# Reading a nanobody interface on a RelE family toxin

The surface this nanobody covers combines an exposed strand near the target's N-terminus with the helices beside it. The target is a type II toxin-antitoxin system RelE family toxin from Methanoregula, possibly one domain of it. Nothing here is measured: both the structures and the verdicts are computed predictions.

Target sequence: MTYTIVANPEVEATFGKMAKKDVARFGQIIKKLQELGENPAIGKPLHRPMQGLRRVHIGHFILTYKFEKKKGLITLVDYAHHDEAYS

Starting nanobody: QVQLVESGGGLAQAGGSLRLSCAASGRLSDFYTMAWFRQPPGKEREFVAAGYGGGRSAYYADSVKGRFTISRDNAKNTVYLQMNSLKPEDTAVYYCAASRALYSNNEDGYDYWGQGTQVTVSS

Modelled complex:
């Protein structure tokens, strides 16, 4: 059993380009998405004003997401380099 | 718009094999996962297999693991389902589906659907 994983438009566009131009990095992302689909609670919960969001690391990048247990849905809301994630 | 066309269905004997094809047309940049679902007679549609990450990874329902193989020809935008060691309980209408979701084995996560192709397995 797994969650369905979607992305907001900005993350979707980034991943679409990456799937074509940076296959190795995109492979790392897919592997992390599989882990999240099995257990979305593995990411670190965020504090106010971003409560409800969680973060996981993928190399030097941070994936920010939320999940809705009732819907079985994970929404990817941001994907950014570690140095830029809170800057 | 994306259109999906299944082919390769038909009649098989138990223990036999069939290979289904699903050709996708239109703009495929809007989706990531291609999958097979099936609807047995009198039952709800159920997940069979999905290929995601441009076909780099596959996920299978327990009932078909080791017997069915999903594969993808990205140059032709075609996904295949090789069905071996067929059983009468594999009898169903098989549907190809595509999703903009990055990962899903749930039919609600699929945006585009083919018309279906009948597979009948006799004992």
């Amino acid at each position: 059993m797994t969650y369905t994983i979607v992305a907001n438009p900005e993350v979707e566009a980034t991943f679409g380009k990456m799937a074509k131009k940076d296959v190795a990095r995109f492979g790392q992302i897919i592997k992390k998405l599989q882990e999240l689909g099995e257990n979305p609670a593995i990411g670190k919960p965020l504090h106010r004003p971003m409560q409800g969001l969680r973060r996981v690391h993928i190399g030097h990048f941070i994936l920010t997401y939320k999940f809705e247990k009732k819907k079985g849905l994970i929404t990817l809301v941001d994907y950014a380099h570690h140095d830029e994630a809170y800057s | 718009q994306v259109q999906l066309v299944e082919s390769g269905g038909g009649l098989a004997q138990a223990g036999g094999s069939l290979r289904l094809s699903c050709a996708a047309s239109g703009r495929l940049s809007d989706f990531y996962t291609m999958a097979w679902f099936r609807q047995p007679p009198g039952k709800e549609r159920e997940f069979v297999a999905a290929g995601y990450g441009g076909g780099r990874s596959a996920y299978y329902a327990d009932s078909v693991k080791g017997r069915f193989t999903i594969s993808r020809d990205n140059a032709k935008n075609t996904v295949y389902l090789q069905m071996n060691s067929l059983k009468p309980e594999d009898t169903a209408v098989y549907y190809c589906a595509a999703s903009r979701a990055l990962y899903s084995n749930n039919e609600d996560g699929y945006d585009y659907w083919g018309q279906g192709t009948q597979v009948t397995v006799s004992s």

Numbering runs sequentially along each chain, without an antibody scheme. Initially, binder L102 and Y103 in CDR3 form backbone hydrogen bonds with target I5, while S104 and N105 hydrogen-bond to target T4 and T2. In CDR2, binder Y52 rests against target I30 and Q34, and R56 against target V23.

Every substitution is in the binder. Each mutant is built from and compared with the reference, the best design so far.

## 1. G53W+G54D

G53W+G54D would impair predicted recognition of the target. True?

Result: Not true; predicted recognition improves greatly, and this becomes the reference. The CDR2 glycines offered almost no contact. Now W53 lies against target G16, A19 and F26 and hydrogen-bonds to the G16 backbone, while D54 meets target A19 and F26. Binder R100 also gains a salt bridge to target E12. A large ring plausibly suits a helix face left open by small residues, though neither substitution is tested alone.

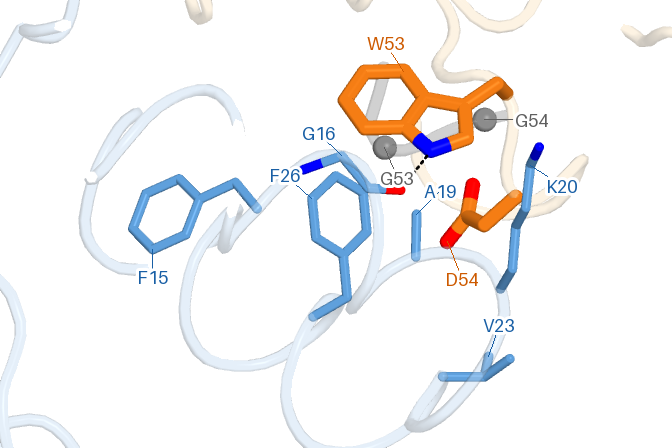
G53W+G54D near target G16, A19 and F26, with the old binder laid onto the new pose, old side chains gray, new ones orange and target residues blue. Each close-up shows one of several predicted models, with close polar atoms joined by dashes; the text follows the consensus of the predictions, so the two can differ.

## 2. S57A+L102N+N106K

Should S57A+L102N+N106K count as a predicted gain-of-binding mutant?

Result: No, predicted binding falls sharply, and no reliable pose emerges. In the reference, binder S57 touches target I30, L102 nestles against target F15 and L33, and N106 bonds to the target T2 backbone. Polar asparagine in leucine's greasy site is a likely culprit, but the other changes may contribute.

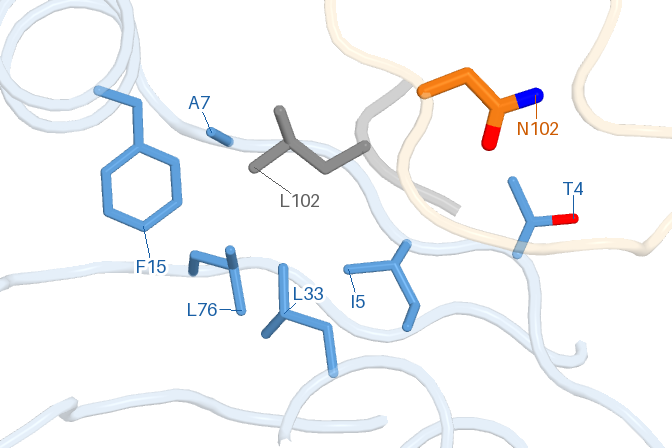
L102N among target I5, F15 and L33.

## 3. W53F+S57M

Would dropping W53F+S57M mean missing a better predicted binder?

Result: No, drop it; modelled binding declines steeply. F53 keeps tryptophan's neighbours but lacks the ring NH to bond with target G16. M57 moves from target I30 to F26 and G27, and binder D54 loses target A19 and F26. The smaller ring and longer methionine may together unsettle CDR2.

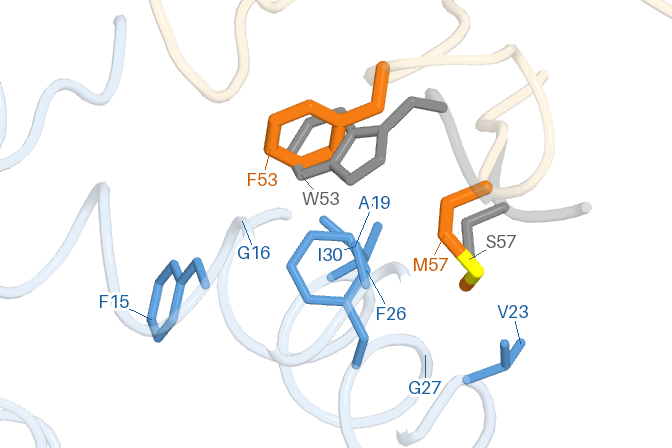
W53F+S57M beside target G16, F26, G27 and I30.

## 4. A58T+Y103H

A colleague expects A58T+Y103H to bind more poorly than the reference. Does the prediction agree?

Result: Yes, predicted binding is far poorer, and the pose shifts. T58 gains a backbone hydrogen bond to target Q34. However, H103 bonds to target E12, abandoning tyrosine's place against target T2, I5, Q34 and G37 and its backbone pairing with I5. This suggests that the tyrosine helps position the whole binder.

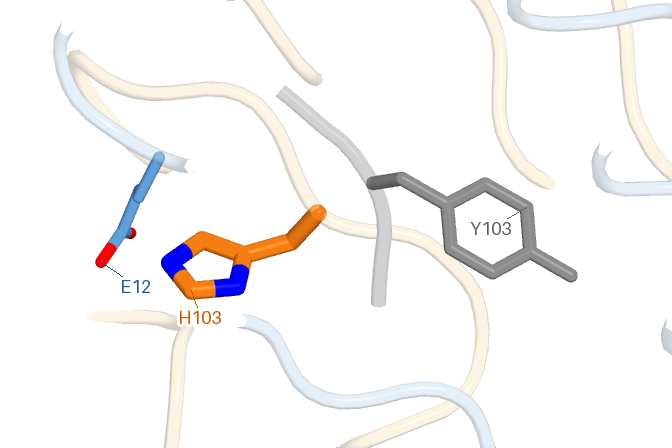
Y103H and target E12, with the old binder laid onto the new pose.

## 5. S57A+N105D

In your view, is S57A+N105D a predicted gain or loss?

Result: Seemingly a loss. D105 adds a hydrogen bond to target T2, but A57 trades target I30 for F26, and binder W53 and D54 both lose F26. The new bond apparently cannot repay the disturbance in CDR2.

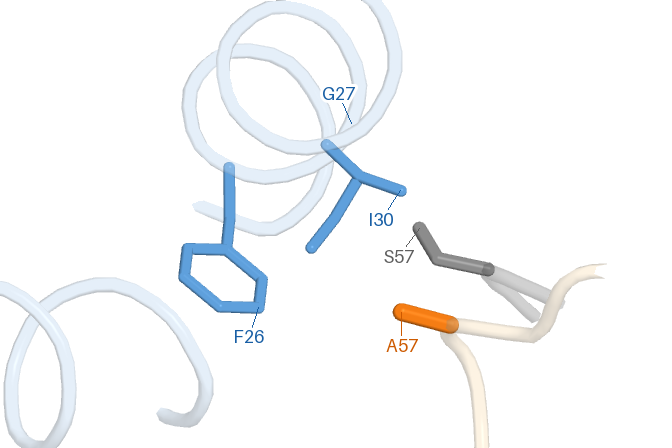
S57A near target F26, G27 and I30.

## 6. Y59E+R100Q+S104K

What does Y59E+R100Q+S104K do to the modelled interaction?

Result: It loosens it drastically, leaving no trustworthy pose. The substitutions remove the binder ring against target Q34, the charge paired with target E12, and the small hydroxyl bonded to target T4. Any of these could matter.

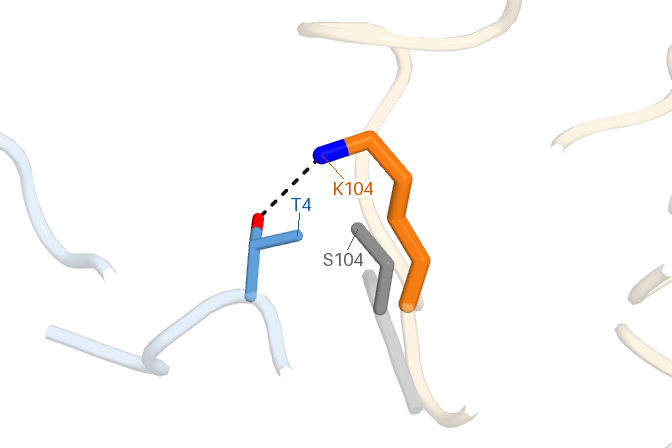
S104K beside target T4.

## 7. Y59L+N106D

True or false: Y59L+N106D would impair predicted recognition?

Result: True, and severely. L59 still reaches target Q34, but D106 loses the bond to the target T2 backbone, perhaps because aspartate lacks asparagine's donor group. Binder Y52 also loses target F26, and W53 its bond to target G16.

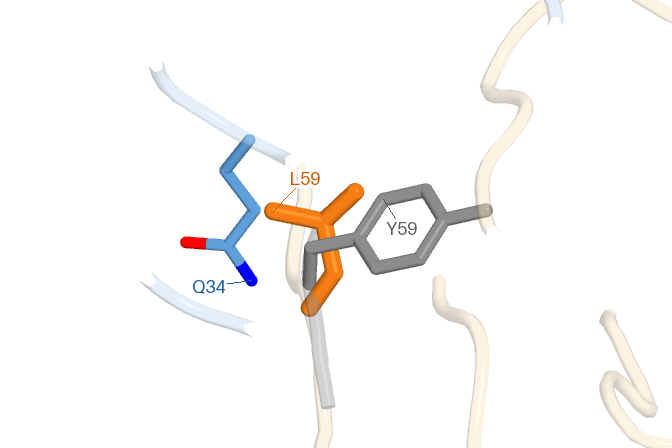
Y59L next to target Q34.

## 8. Y32K+S104H+N106Q

Is Y32K+S104H+N106Q expected to gain binding?

Result: No, predicted binding drops heavily, with no dependable placement. Binder Y32 in CDR1 has no steady contact to lose, whereas S104 and N106 bond to target T4 and T2. Larger side chains may crowd that strand.

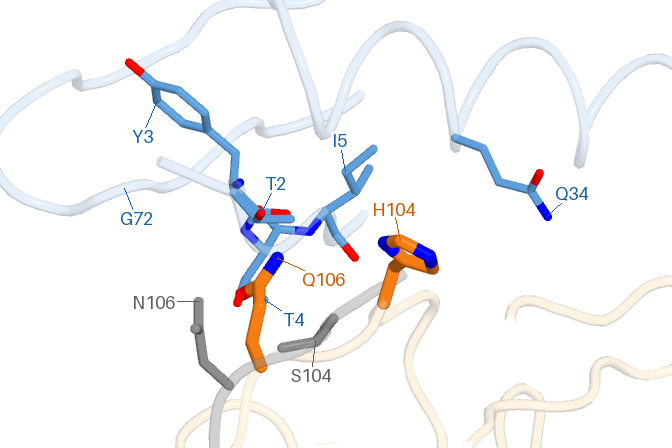
S104H+N106Q near target T2 and T4, with the mutant laid onto the earlier design's pose.

## 9. S29D+Y32V+G109Y

If we set S29D+Y32V+G109Y aside, do we miss a better predicted binder?

Result: Yes, keep it; predicted binding improves, making it the reference. Where glycine only grazed target T4, Y109 in CDR3 covers T4 and L73. In CDR1, D29 brushes target K20, and V32 makes no lasting contact. The added ring is a plausible source of the gain, which comes although binder W53 and N106 lose their hydrogen bonds.

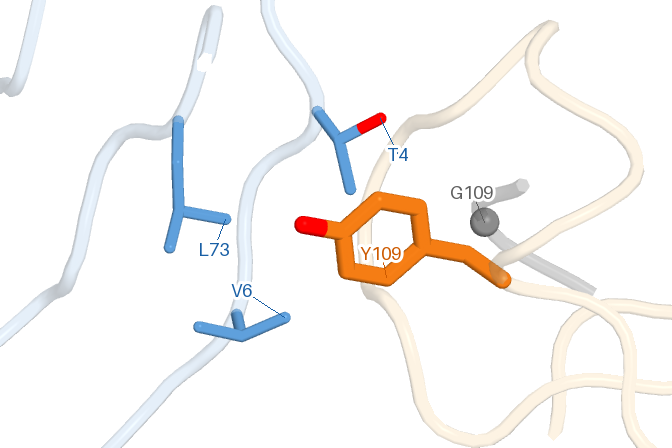
G109Y by target T4, V6 and L73.

## 10. D29G+S57A

Does D29G+S57A bind more poorly in the model, as a colleague suspects?

Result: Yes, predicted binding weakens. G29 gives up the faint contact with target K20, while A57 keeps target I30 and adds F26. These contacts explain little, though every mutant carrying A57 so far has fared worse.

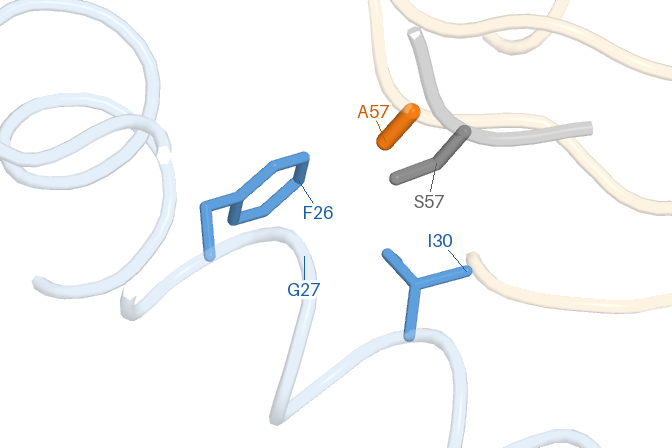
S57A alongside target F26 and I30.

## 11. Y103H+Y109L

Would you call Y103H+Y109L a predicted gain or loss?

Result: Seemingly a large loss, with no credible pose. In this reference, binder Y103 also hydrogen-bonds to target E38, which the shorter histidine may not reach. Leucine simultaneously replaces the ring covering target T4 and L73.

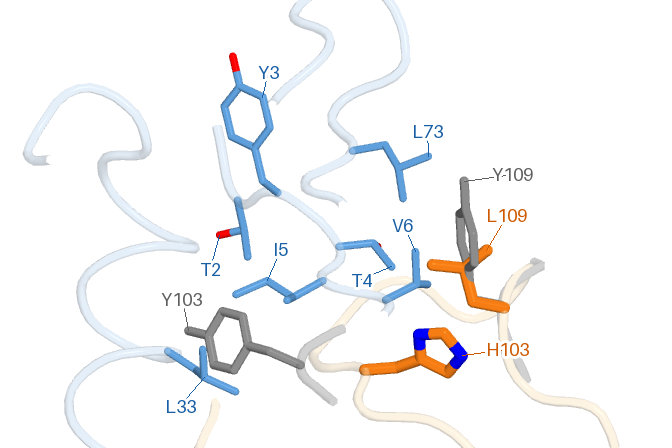
Y103H+Y109L near target T4, I5 and L73, with the mutant laid onto the earlier design's pose.

## 12. Y59P+L102M

Can you say what Y59P+L102M does to the predicted interaction?

Result: It loosens it greatly. M102 keeps leucine's contacts and adds target F26, but P59 loses target Q34, and binder R56 and S57 lose target V23 and I30. Binder R27 also approaches the like-charged target K20. Proline may distort the CDR2 backbone, so methionine cannot be blamed alone.

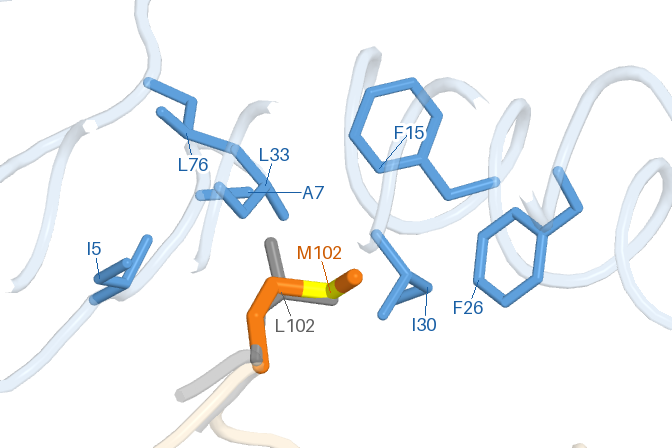
L102M among target I5, F15, F26 and L33.

## 13. L102F+Y103V

L102F+Y103V would impair modelled recognition. Is that so?

Result: It is; predicted recognition collapses, and the pose is uncertain. Phenylalanine may overfill leucine's site among target I5, F15 and L33, while valine has neither tyrosine's reach nor its hydroxyl for target E38.

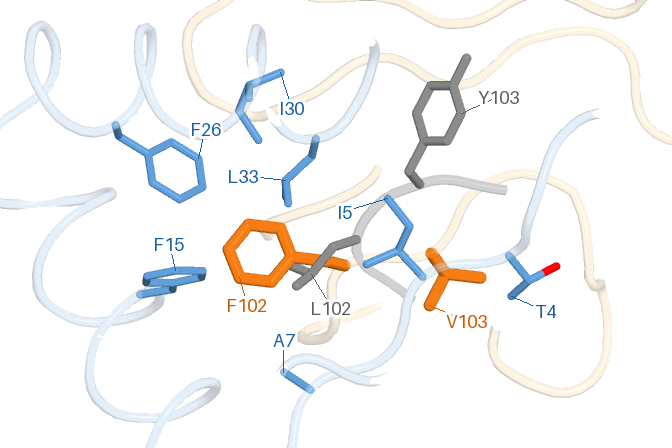
L102F+Y103V near target I5, F15 and L33.

## 14. Y52F+R56P

Should we class Y52F+R56P as gaining predicted binding?

Result: No, predicted binding falls a long way. F52 retains target F26 and I30, P56 retains target V23, and binder D54 even gains a salt bridge to target K20. Yet D54 loses target F26, and binder S57 loses target I30. Proline may reshape the loop, although the missing tyrosine hydroxyl could also matter.

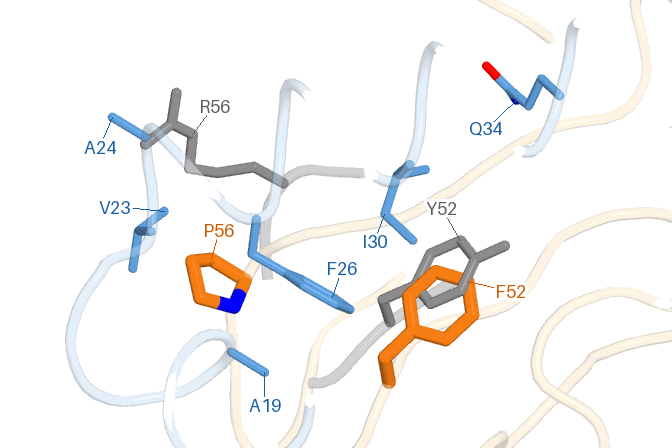
Y52F+R56P near target V23, F26 and I30.

## 15. D29S+A58S+Y109G

Would discarding D29S+A58S+Y109G cost us a better predicted binder?

Result: No; modelled binding declines. S58 preserves the backbone bond that A58 now makes to target Q34. The two reversions remove the light touch on target K20 and the cover over target T4 and L73. This supports a role for binder Y109 without separating it from D29.

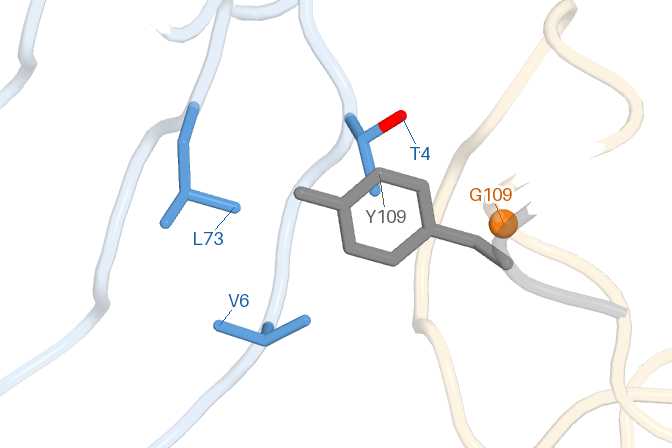
Y109G by target T4, V6 and L73.

## 16. Y59G+Y103W

A colleague thinks Y59G+Y103W binds more poorly. What is the prediction?

Result: Your colleague is right; predicted binding is much weaker. G59 loses target Q34. W103 keeps the backbone pairing with target I5 but lies against target T2 and Y3, giving up Q34, G37 and E38. Binder L102 also loses target L33. A bigger aromatic ring apparently does not reproduce tyrosine's fit.

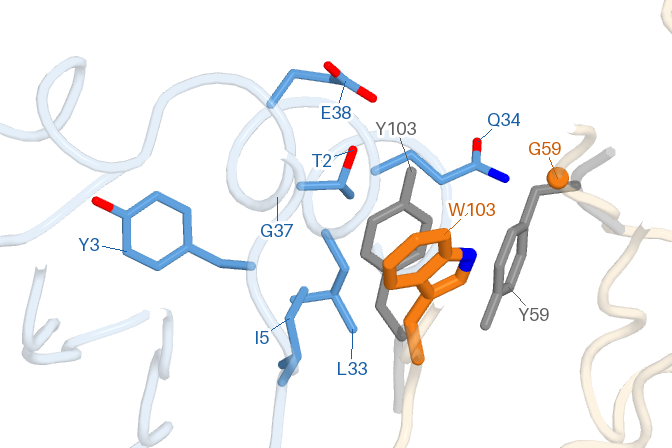
Y59G+Y103W near target T2, Y3, Q34 and E38.

## 17. R100N+Y103S

Gain or loss: what do you expect of R100N+Y103S?

Result: Seemingly a heavy loss in predicted binding, without a settled pose. Asparagine cannot form arginine's salt bridge to target E12, and serine would probably leave much of tyrosine's site empty.

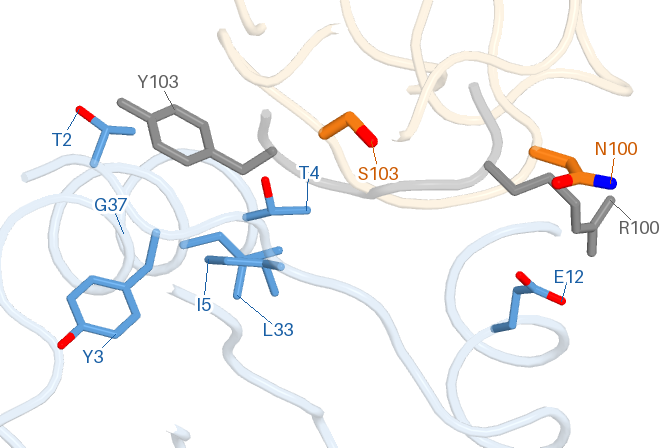
R100N+Y103S near target I5, E12 and G37, with the mutant laid onto the earlier design's pose.

## 18. V32K+S57N

How does V32K+S57N affect the modelled interaction?

Result: It tightens the predicted interaction, and this becomes the reference. K32 reaches target E12, which valine did not, and N57 keeps serine's contact with target I30. Binder F31 and R100 lose their E12 contacts. Lysine may suit this acidic neighbour, though no salt bridge appears and the credit cannot be divided. Its presence in mutant 8 shows how a combination can obscure a workable substitution.

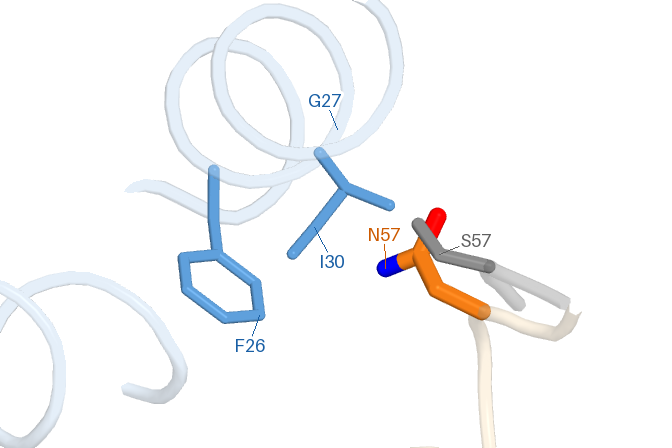
S57N beside target F26, G27 and I30.

## What the target wants

The best design is mutant 18, carrying S29D+Y32K+G53W+G54D+S57N+G109Y. It has a confidently modelled interface and is predicted to bind far better than the start.

Final nanobody: QVQLVESGGGLAQAGGSLRLSCAASGRLDDFKTMAWFRQPPGKEREFVAAGYWDGRNAYYADSVKGRFTISRDNAKNTVYLQMNSLKPEDTAVYYCAASRALYSNNEDYYDYWGQGTQVTVSS

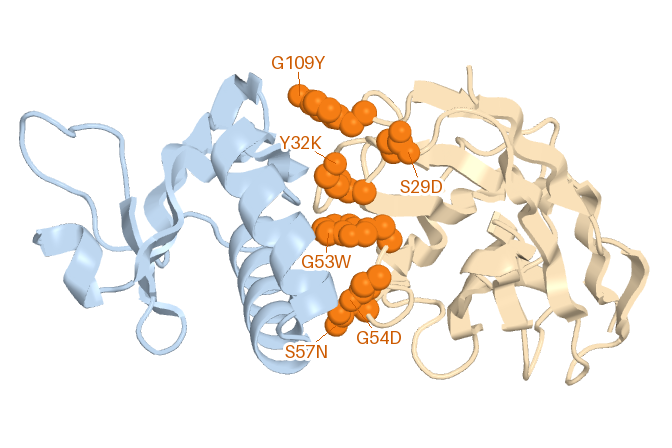
The whole final complex, with the target pale blue, the binder pale orange and side chains that differ from the start as orange spheres.

The predictions favor a CDR3 whose backbone pairs with target I5. That means leucine at binder 102 against target F15 and L33, tyrosine at 103 reaching target Q34, G37 and E38, and a small hydroxyl at 104 for target T4. An aromatic ring at binder 109 extends the cover to target L73.

Along the helices, they favor tryptophan at binder 53 over target F15, G16, A19 and F26, with D54 alongside. Compact, polar serine or asparagine at binder 57 suits the spot beside target I30, and a positive residue remains near target E12.

They disfavor combinations that replace binder Y59, L102 or Y103, enlarge S104, or put proline in or beside CDR2, although no substitution is tested alone. An extra hydrogen bond or salt bridge is a poor trade in these models when the surrounding packing is lost.